# Nanobody variants against a BrnT family toxin

**Target and starting design**

Target, a BrnT family toxin from *Sphaerochaeta* (possibly one domain of it): MYTWDPEKSKKNKKKHGFSFEDIADVFDDPNLLDWADWEHSTLEETRYQCIGRHGIYLVIMIAYTDRNGVIRIISAREASPREKKAYYEYEEKRR

Starting binder, a 117-residue nanobody: QVQLQESGGGLVQAGGSLRLSCAASGSIFSGYQMGWYRQAPGKQRELVAVINPLDSYYADSVKGRFTISRDNAKNTVYLQMDSLRPEDTAVYYCNAWRRLVDPADYWGQGTQVTVSS

In silico complex, binder last:
Amino acid sequence: MYTWDPEKSKKNKKKHGFSFEDIADVFDDPNLLDWADWEHSTLEETRYQCIGRHGIYLVIMIAYTDRNGVIRIISAREASPREKKAYYEYEEKRR
Amino acid sequence: QVQLQESGGGLVQAGGSLRLSCAASGSIFSGYQMGWYRQAPGKQRELVAVINPLDSYYADSVKGRFTISRDNAKNTVYLQMDSLRPEDTAVYYCNAWRRLVDPADYWGQGTQVTVSS
Repeated sequence: MYTWDPEKSKKNKKKHGFSFEDIADVFDDPNLLDWADWEHSTLEETRYQCIGRHGIYLVIMIAYTDRNGVIRIISAREASPREKKAYYEYEEKRR
Repeated sequence: QVQLQESGGGLVQAGGSLRLSCAASGSIFSGYQMGWYRQAPGKQRELVAVINPLDSYYADSVKGRFTISRDNAKNTVYLQMDSLRPEDTAVYYCNAWRRLVDPADYWGQGTQVTVSS
């Protein structure tokens, strides 16, 4: 189950070409990589990042929080070259 | 399932160095966030360092002295500990975590590090 700020989703679509709805399928990627973002987490709220595929050609980085199994999407963008490399290397090892 | 086994602990004089190793088995290691935690007698377990597929993070108390690294081909994570102080004395635990794919938290049995003055 996913939630987000509707205004942030609209801004994300204008800035990056996709809304949070468009890319929520990234969380279903069996090759998804995810980790805690220790630099931006607080004692009250842990922030996470993940990298996964949307369709054939896009690899998306999503920042999110998780409260009791409800994922709150904070931001989403195309993965950087370094992030894509990490994803592709993992995907290669799974084959 | 991921299984973790620490090694490399021991007794060392202040100012010395140790390298801890954590061998992971049972699943694909490179997709996991790996970390080192420590617990001194009478204290709560505290984070020392973590490494994820992109970057590393260190507790302030160890920045500049400890280095976390990983060798994905060997499914092993390392903690290089330099300029050791008596305050670093603790049991050091390896941890592996991958939230959205595997709900379990994996911990090793721990390895003792003792820094004498």

Both chains are numbered sequentially as shown, so binder positions do not follow an antibody numbering scheme. BrnT proteins are the toxin half of a bacterial toxin-antitoxin pair.

Nothing here is measured: structures are modelled, and each effect comes from comparing the interface scores a structure prediction model gives a variant and the design it is built on.

## The site

The site on the target combines strands (L33, D34, W35, A36, Y48, I51, Y64, I71), helices (F27, D28, W38, E39, R82, E83, A86, Y90, K93) and a loop (D29, P30, L32). It offers broad aromatic surface, with charged residues around it.

In the starting model, the binder's CDR2 covers the target's two tryptophans. N52, P53 and L54 pack against W35, while V50 and Y57, with framework residue L47, pack against W38. D55 forms a salt bridge with R82. From CDR1, Q33 packs on W35 and its side chain hydrogen-bonds to the backbone of A36, while I28 sits at the edge, against Y90 and R94. In CDR3, W97 packs on W35, A36 and Y48; R98 reaches Y90 and the backbone of L32; R99 pairs with D66; and L100 rests among F27, L32, D34 and Y64.

The starting design is the first incumbent. Each variant below is built on the incumbent of the moment.

## 1. L100->Y

This single CDR3 swap is predicted to be harmless, with no real change in binding, and the incumbent stays. L100 packs on F27, L32, D34 and Y64. Y100 keeps L32 and Y64, adds I71 and a hydrogen bond to D66, and retains the backbone hydrogen bond to D34. Tyrosine is both aromatic and polar, which probably lets it replace the contacts it gives up.

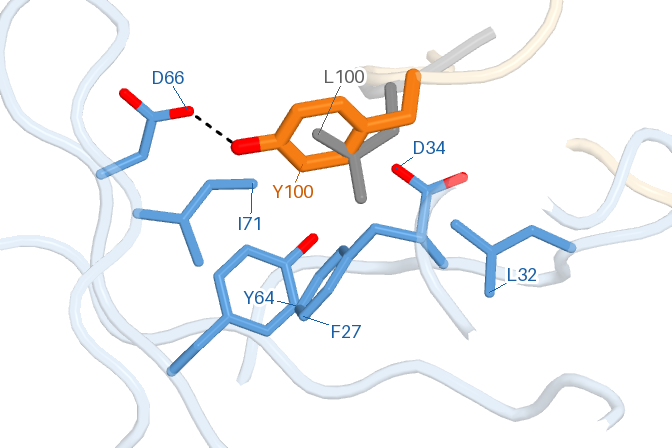
Close-up of L100->Y, with the old side chain in gray, the new one in orange and target residues including F27, L32, D34, Y64, D66 and I71 in blue. In every panel, a dashed line is a polar contact in that particular model; a bond that most other predictions lack is treated as absent in the text.

## 2. S30->W/Q33->I/V50->P

Two CDR1 swaps and one in CDR2 together bring a large predicted loss, so the incumbent is kept. In the incumbent, S30 only grazes Y90 and K93, Q33 packs on W35 and bonds to the backbone of A36, and V50 packs on W38. The model cannot place this variant reliably, so its new contacts cannot be read. One likely factor is that isoleucine's side chain cannot form the hydrogen bond Q33 makes, but the three swaps are not separated.

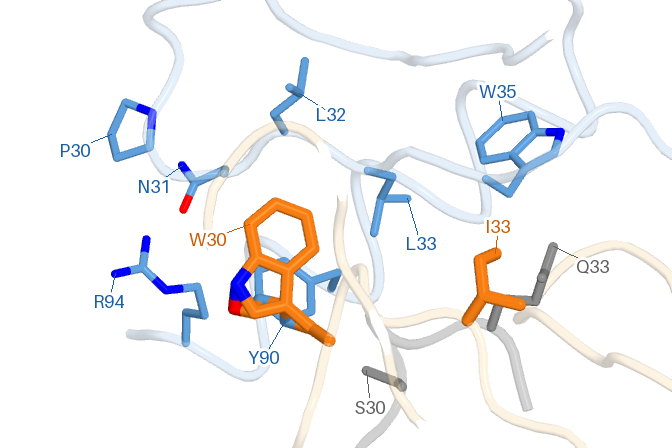
Close-up of S30->W and Q33->I, with target residues including L33, W35, Y90 and R94.

## 3. L100->K

Lysine at the same CDR3 position leaves predicted binding essentially unchanged, and the incumbent stands. All of L100's contacts go, including its backbone hydrogen bond to D34, and K100 settles on nothing in the target. Elsewhere, Y57 picks up E39 and R99 picks up Y64. These small additions may offset the loss, though the contacts do not fully explain so even a result.

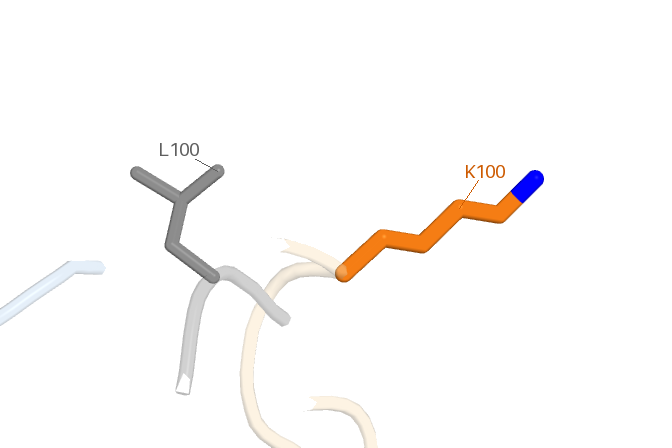
Close-up of L100->K, with the old binder laid onto the new pose; no target residue is close enough to be drawn.

## 4. I28->W

Swapping this CDR1 edge residue for tryptophan is predicted to be harmless, neither strengthening nor weakening binding. The incumbent does not change. I28 packs on Y90 and R94 of the target, while W28 finds no lasting contact there. The larger aromatic ring gains nothing from its size, and the even outcome suggests that I28's own contacts contribute little.

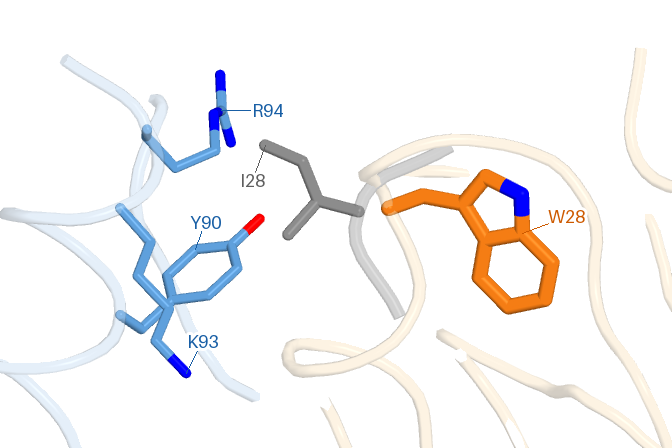
Close-up of I28->W, with target residues Y90, K93 and R94.

## 5. P53->V/Y57->M

For this pair of CDR2 swaps, predicted binding is about as strong as before, and the incumbent is retained. P53 packs on W35; V53 does too, and also reaches L33 and A86. Both Y57 and M57 pack on W38. Meanwhile W97 loses A36, and R99 loses its backbone hydrogen bond to D34. The added greasy contact from valine may be balanced by those losses in CDR3.

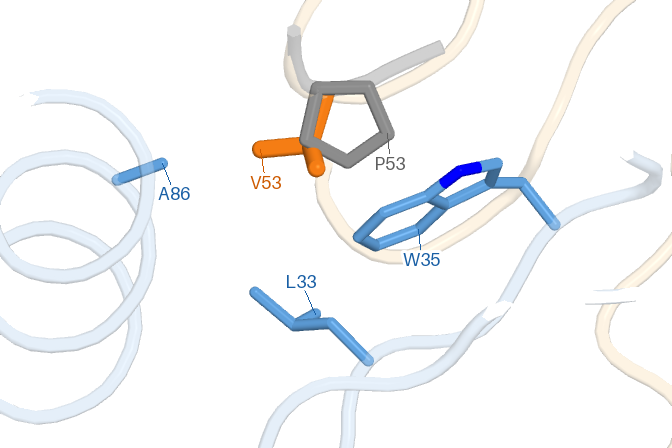
Close-up of P53->V, with target residues L33, W35 and A86.

## 6. I28->V/L100->S

One swap in CDR1 and one in CDR3 give no predicted gain or loss, so the incumbent remains. V28 only brushes Y90 and R94, where I28 packs on both. S100 gives up F27 and Y64 but still touches L32, and it keeps the backbone hydrogen bond to D34. Its side chain adds hydrogen bonds to D34 and to the backbone of L32. Serine's small polar group probably trades packing for hydrogen bonding.

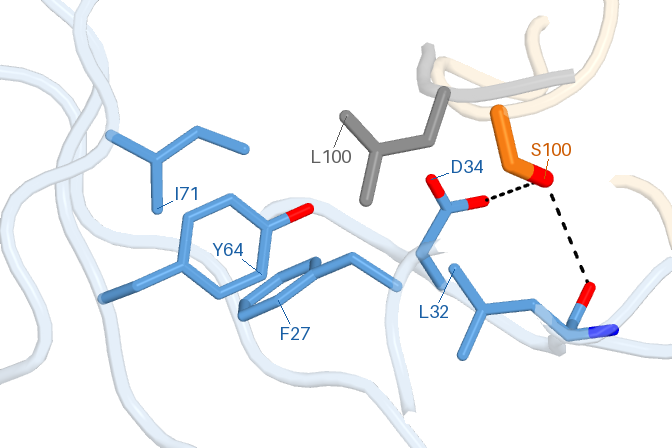
Close-up of L100->S, with target residues F27, L32, D34, Y64 and I71.

## 7. G31->P/Q33->M/L54->R

This variant, with two swaps in CDR1 and one in CDR2, is predicted to weaken binding severely. The incumbent stays in place. G31 lies lightly against L33 and Y90, Q33 holds W35 and the backbone of A36, and L54 packs on W35, R82 and E83. No dependable pose emerges for the replacements. A plausible contributor is R54, which would bring a second positive charge close to the target's R82, but the effects of the three cannot be told apart.

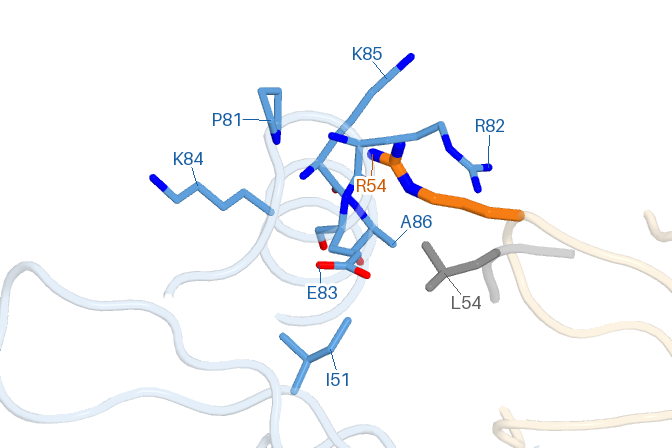
Close-up of L54->R, with the variant laid onto the earlier design's pose and target residues including I51, R82, E83 and A86.

## 8. S30->Y/Q33->K

Together, these CDR1 swaps are predicted to be very harmful, and the incumbent is unchanged. S30 has only slight contact with Y90 and K93, whereas Q33 packs on W35 and hydrogen-bonds to the backbone of A36. Again the model settles on no trustworthy placement. Lysine can still hydrogen-bond, so losing that ability cannot be the whole story; its longer, charged chain may simply suit the spot less well than neutral glutamine.

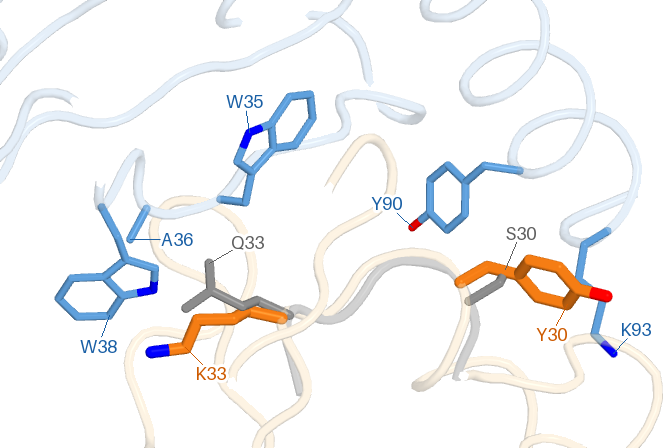
Close-up of S30->Y and Q33->K, with target residues W35, A36, W38, Y90 and K93.

## 9. G31->A/L100->Y

With alanine in CDR1 and tyrosine in CDR3, the predicted effect is neutral and the incumbent holds. A31 packs on Y90, which G31 only grazes, while R98 loses its own packing there. Y100 touches F27, L32 and I71 and keeps the backbone hydrogen bond to D34. The extra methyl group of alanine may do little more than replace the contact R98 gives up on Y90.

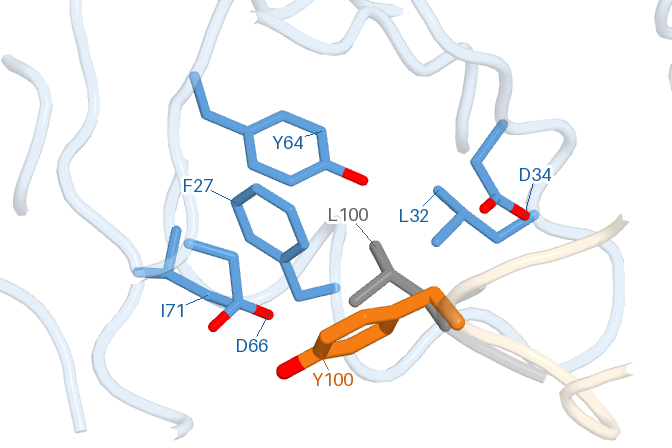
Close-up of L100->Y, with target residues including F27, L32, D34 and I71.

## 10. R98->Y/L100->Q

These two CDR3 swaps are predicted to be harmless as a pair, and the incumbent carries on. Y98 keeps the side-chain hydrogen bond to the backbone of L32 but loses Y90. Q100 retains only L32. Nearby, W97 loses A36, and R99 exchanges Y48 and its backbone hydrogen bond to D34 for packing on D34. Tyrosine's polar hydroxyl may preserve part of R98's role, but with so many contacts lost, the unchanged outcome is not really explained.

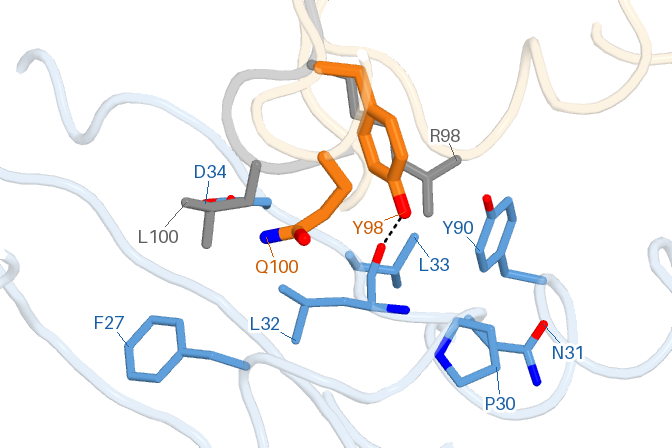
Close-up of R98->Y and L100->Q, with target residues including F27, L32, D34 and Y90.

## 11. L54->Y/R98->N/L100->I

One CDR2 swap and two in CDR3 add up to a clear predicted loss, leaving the incumbent as it is. L54 packs on W35, R82 and E83, R98 binds Y90 and the backbone of L32, and L100 sits among F27, L32, D34 and Y64. The variant's pose is too uncertain to show what replaces these contacts. Asparagine is shorter than arginine and uncharged, so it may not reach as far, but no single swap can be blamed.

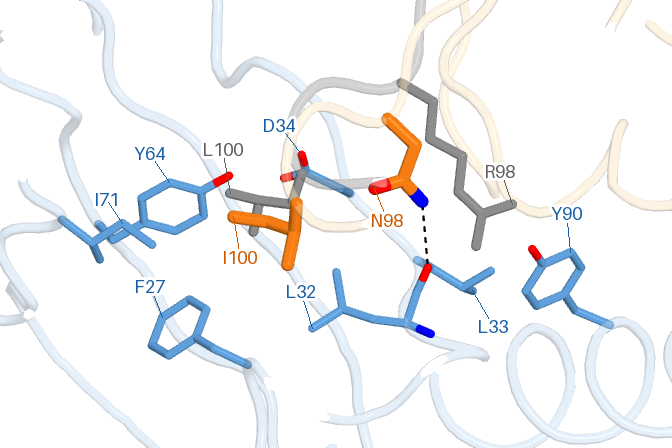
Close-up of R98->N and L100->I, with target residues including F27, L32, D34, Y64 and Y90.

## 12. V101->R

This CDR3 swap gives a plain predicted gain, and the variant becomes the incumbent. V101 scarcely meets L32, while R101 packs on it. Against that, W97 loses A36 and R98 loses its packing on Y90, so a contact tally alone does not account for the improvement. Arginine's positive charge probably suits this stretch of the target, where D28 and D29 lie close by.

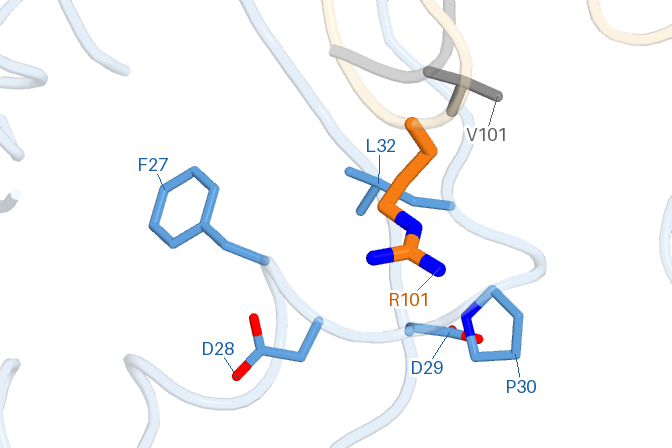
Close-up of V101->R, with target residues F27, D28, D29, P30 and L32.

## 13. L54->I/W97->Y/R99->P

With one swap in CDR2 and two in CDR3, predicted binding is clearly stronger, and this variant is the new incumbent. I54 stays on W35 and E83, gains I51 and keeps its backbone hydrogen bond to R82. Y97 packs on A36 instead of W35 and Y48. P99 gives up R99's salt bridge with D66 but packs on D34, W35 and Y48. R98 gains a salt bridge with D34, while D55 loses its own with R82. Nonpolar proline may suit the aromatic surface at W35 and Y48, but credit cannot be divided among the swaps.

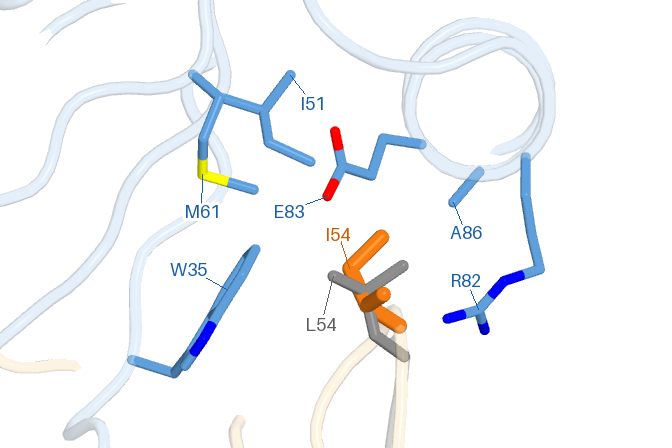
Close-up of L54->I, with target residues including W35, I51, R82 and E83.

## 14. R98->G

Removing this CDR3 side chain is predicted to weaken binding clearly, so the incumbent is kept. R98 pairs with D34 and hydrogen-bonds to Y90 and the backbone of L32; G98 has no lasting contact. The pose shifts: S30 gains E89 and P53 trades L33 for A86, while Q33 loses A36 entirely. Glycine has no side chain with which to replace arginine's charge and hydrogen bonds, which is the likely reason for the loss.

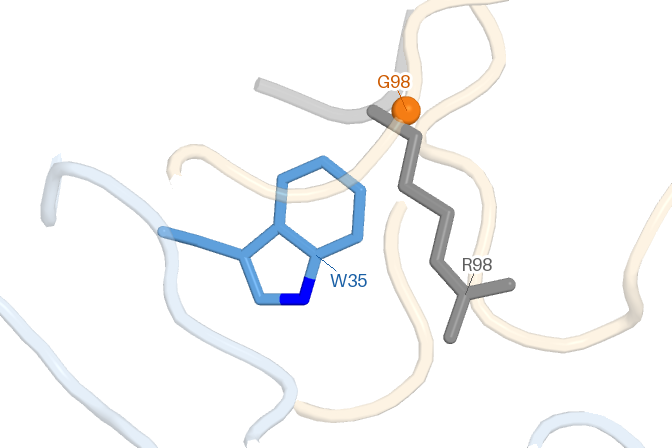
Close-up of R98->G, with the old binder laid onto the new pose and target residue W35.

## 15. P53->W/Y97->I/P99->L

One CDR2 swap and two in CDR3 are together predicted to be strongly harmful, and the incumbent stays. W53 actually touches more of the target than P53, adding D34 and A86 to L33 and W35. I97, however, loses A36, and L99 no longer packs on D34, though it gains a backbone hydrogen bond there. Q33, I54 and Y57 also lose contacts, and R98 moves near the target's R94. That crowding of like charges may contribute, but the swaps are not isolated.

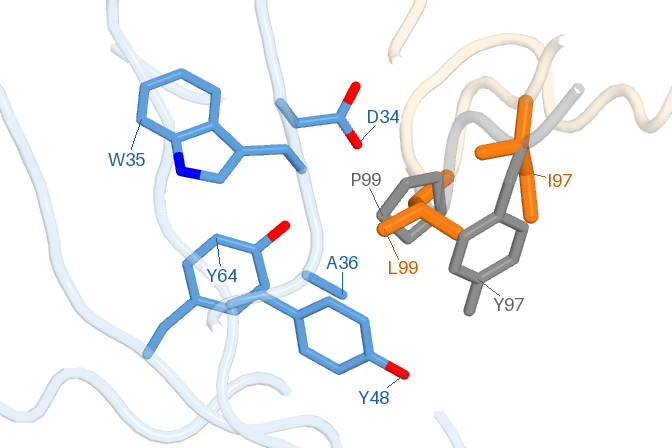
Close-up of Y97->I and P99->L, with target residues D34, W35, A36, Y48 and Y64.

## 16. I54->V/L100->F

A CDR2 swap and a CDR3 swap combine for a plain predicted gain, and the incumbent is replaced by this variant. V54 keeps W35, E83 and the backbone hydrogen bond to R82, giving up only I51. F100 packs on F27, L32, D34 and I71, where L100 had F27, D34 and Y64. R101 also gains a backbone hydrogen bond to D34. Phenylalanine's aromatic, nonpolar ring seems well suited to this greasy patch, though the pair is not tested apart.

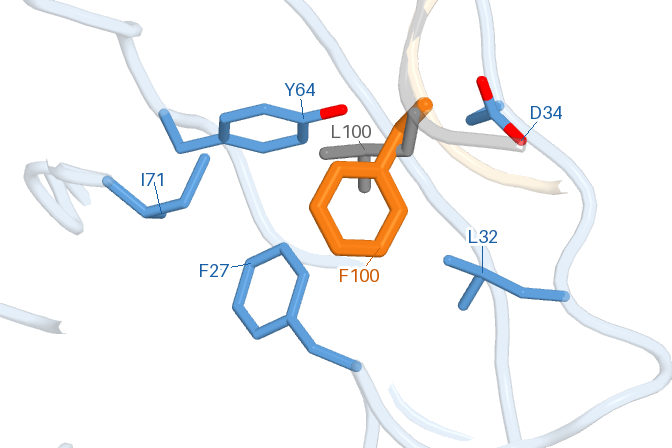
Close-up of L100->F, with target residues F27, L32, D34, Y64 and I71.

## 17. S30->R/V54->I

Here a CDR1 swap joins a return to isoleucine in CDR2, and a large loss is predicted. The incumbent remains. I54 recovers I51 and keeps everything V54 has. R30 packs on K93, which S30 merely grazes, and R101 loses its backbone hydrogen bond to D34. The likeliest problem is repulsion between the positive charges of R30 and K93, although the two swaps are made together.

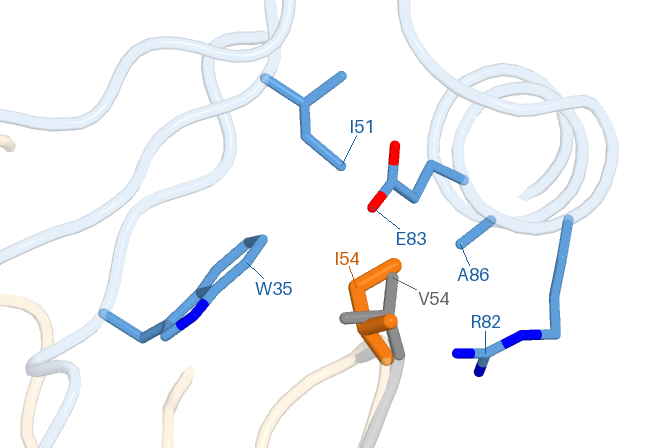
Close-up of V54->I, with target residues W35, I51, R82, E83 and A86.

## 18. S30->R/P53->F

Arginine in CDR1 with phenylalanine in CDR2 is predicted to weaken binding greatly, so the incumbent does not move. F53 packs on L33 and W35 just as P53 does. R30 again lies against K93, Q33 loses A36, V54 loses W35, and R101 loses its hydrogen bond to the backbone of F27. The like charges of R30 and K93 may again count against the variant, but a role for F53's bulk cannot be excluded.

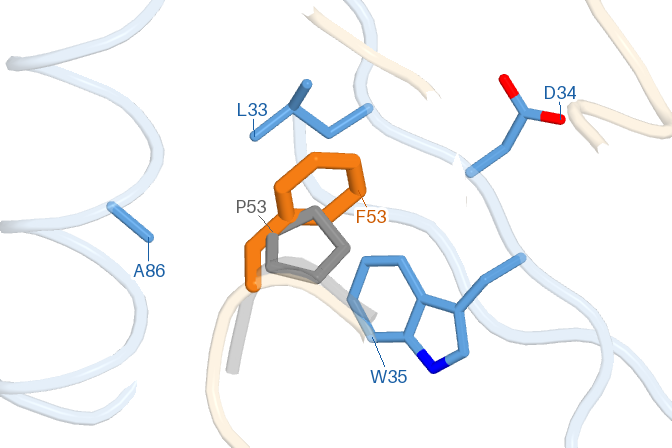
Close-up of P53->F, with target residues L33, D34, W35 and A86.

## 19. S30->A/G31->K/R98->H

Two CDR1 swaps and one in CDR3 produce a clear predicted loss, and the incumbent is retained. A30 remains a light contact, now near L33 and Y90. K31 packs more firmly on those same two residues than G31 does. H98 loses R98's hydrogen bond to Y90 and only skims D34, and R101 loses its backbone hydrogen bond to D34. Histidine's shorter side chain may fail to do arginine's work, though the other swaps could share the blame.

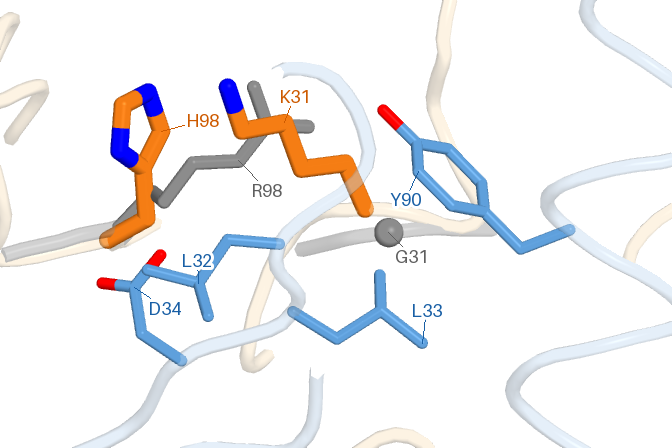
Close-up of G31->K and R98->H, with target residues L32, L33, D34 and Y90.

## The final design

The best design is the variant from trial 16, which carries L54->V, W97->Y, R99->P, L100->F and V101->R relative to the start. Its predicted binding is far stronger than the starting design's, and its modelled interface is confident. Whether it binds in reality is unknown.

Final binder: QVQLQESGGGLVQAGGSLRLSCAASGSIFSGYQMGWYRQAPGKQRELVAVINPVDSYYADSVKGRFTISRDNAKNTVYLQMDSLRPEDTAVYYCNAYRPFRDPADYWGQGTQVTVSS

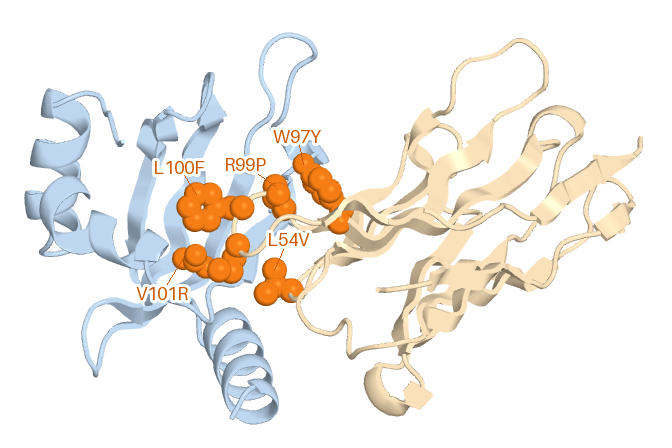
The whole final complex, with the target in pale blue, the binder in pale orange and the side chains that differ from the start as orange spheres.

## What this target wants from a binder

The predictions favor a nonpolar CDR2 surface over W35 and W38. At position 54, leucine, isoleucine and valine all appear in incumbents, whereas arginine and tyrosine appear only in losing combinations. Proline at 53 is the safe choice: valine is tolerated alongside Y57->M, but tryptophan and phenylalanine occur only in variants with large losses, never alone. V50 and L47 also cover W38, and D55 can pair with R82.

In CDR1, the predictions favor keeping Q33, which combines packing on W35 with a hydrogen bond to the backbone of A36. Isoleucine, methionine and lysine there all coincide with large losses, always beside other swaps. Position 30 looks best left as serine. Arginine there, close to K93, is a particular risk, though it too is never tested alone.

In CDR3, arginine at 101 has the clearest support, since it helps as a single swap. Arginine at 98 is also worth keeping: glycine alone is harmful in the improved design, although tyrosine was tolerated with L100->Q in the starting one. Position 100 is forgiving, accepting tyrosine or lysine alone, and phenylalanine there belongs to a winning pair. Y97 and P99 arrive in a winning trio, so their separate value remains open.

Overall, the predictions favor nonpolar side chains over the tryptophans, arginine near the acidic D28, D29 and D34, and no added positive charge beside K93 or R82.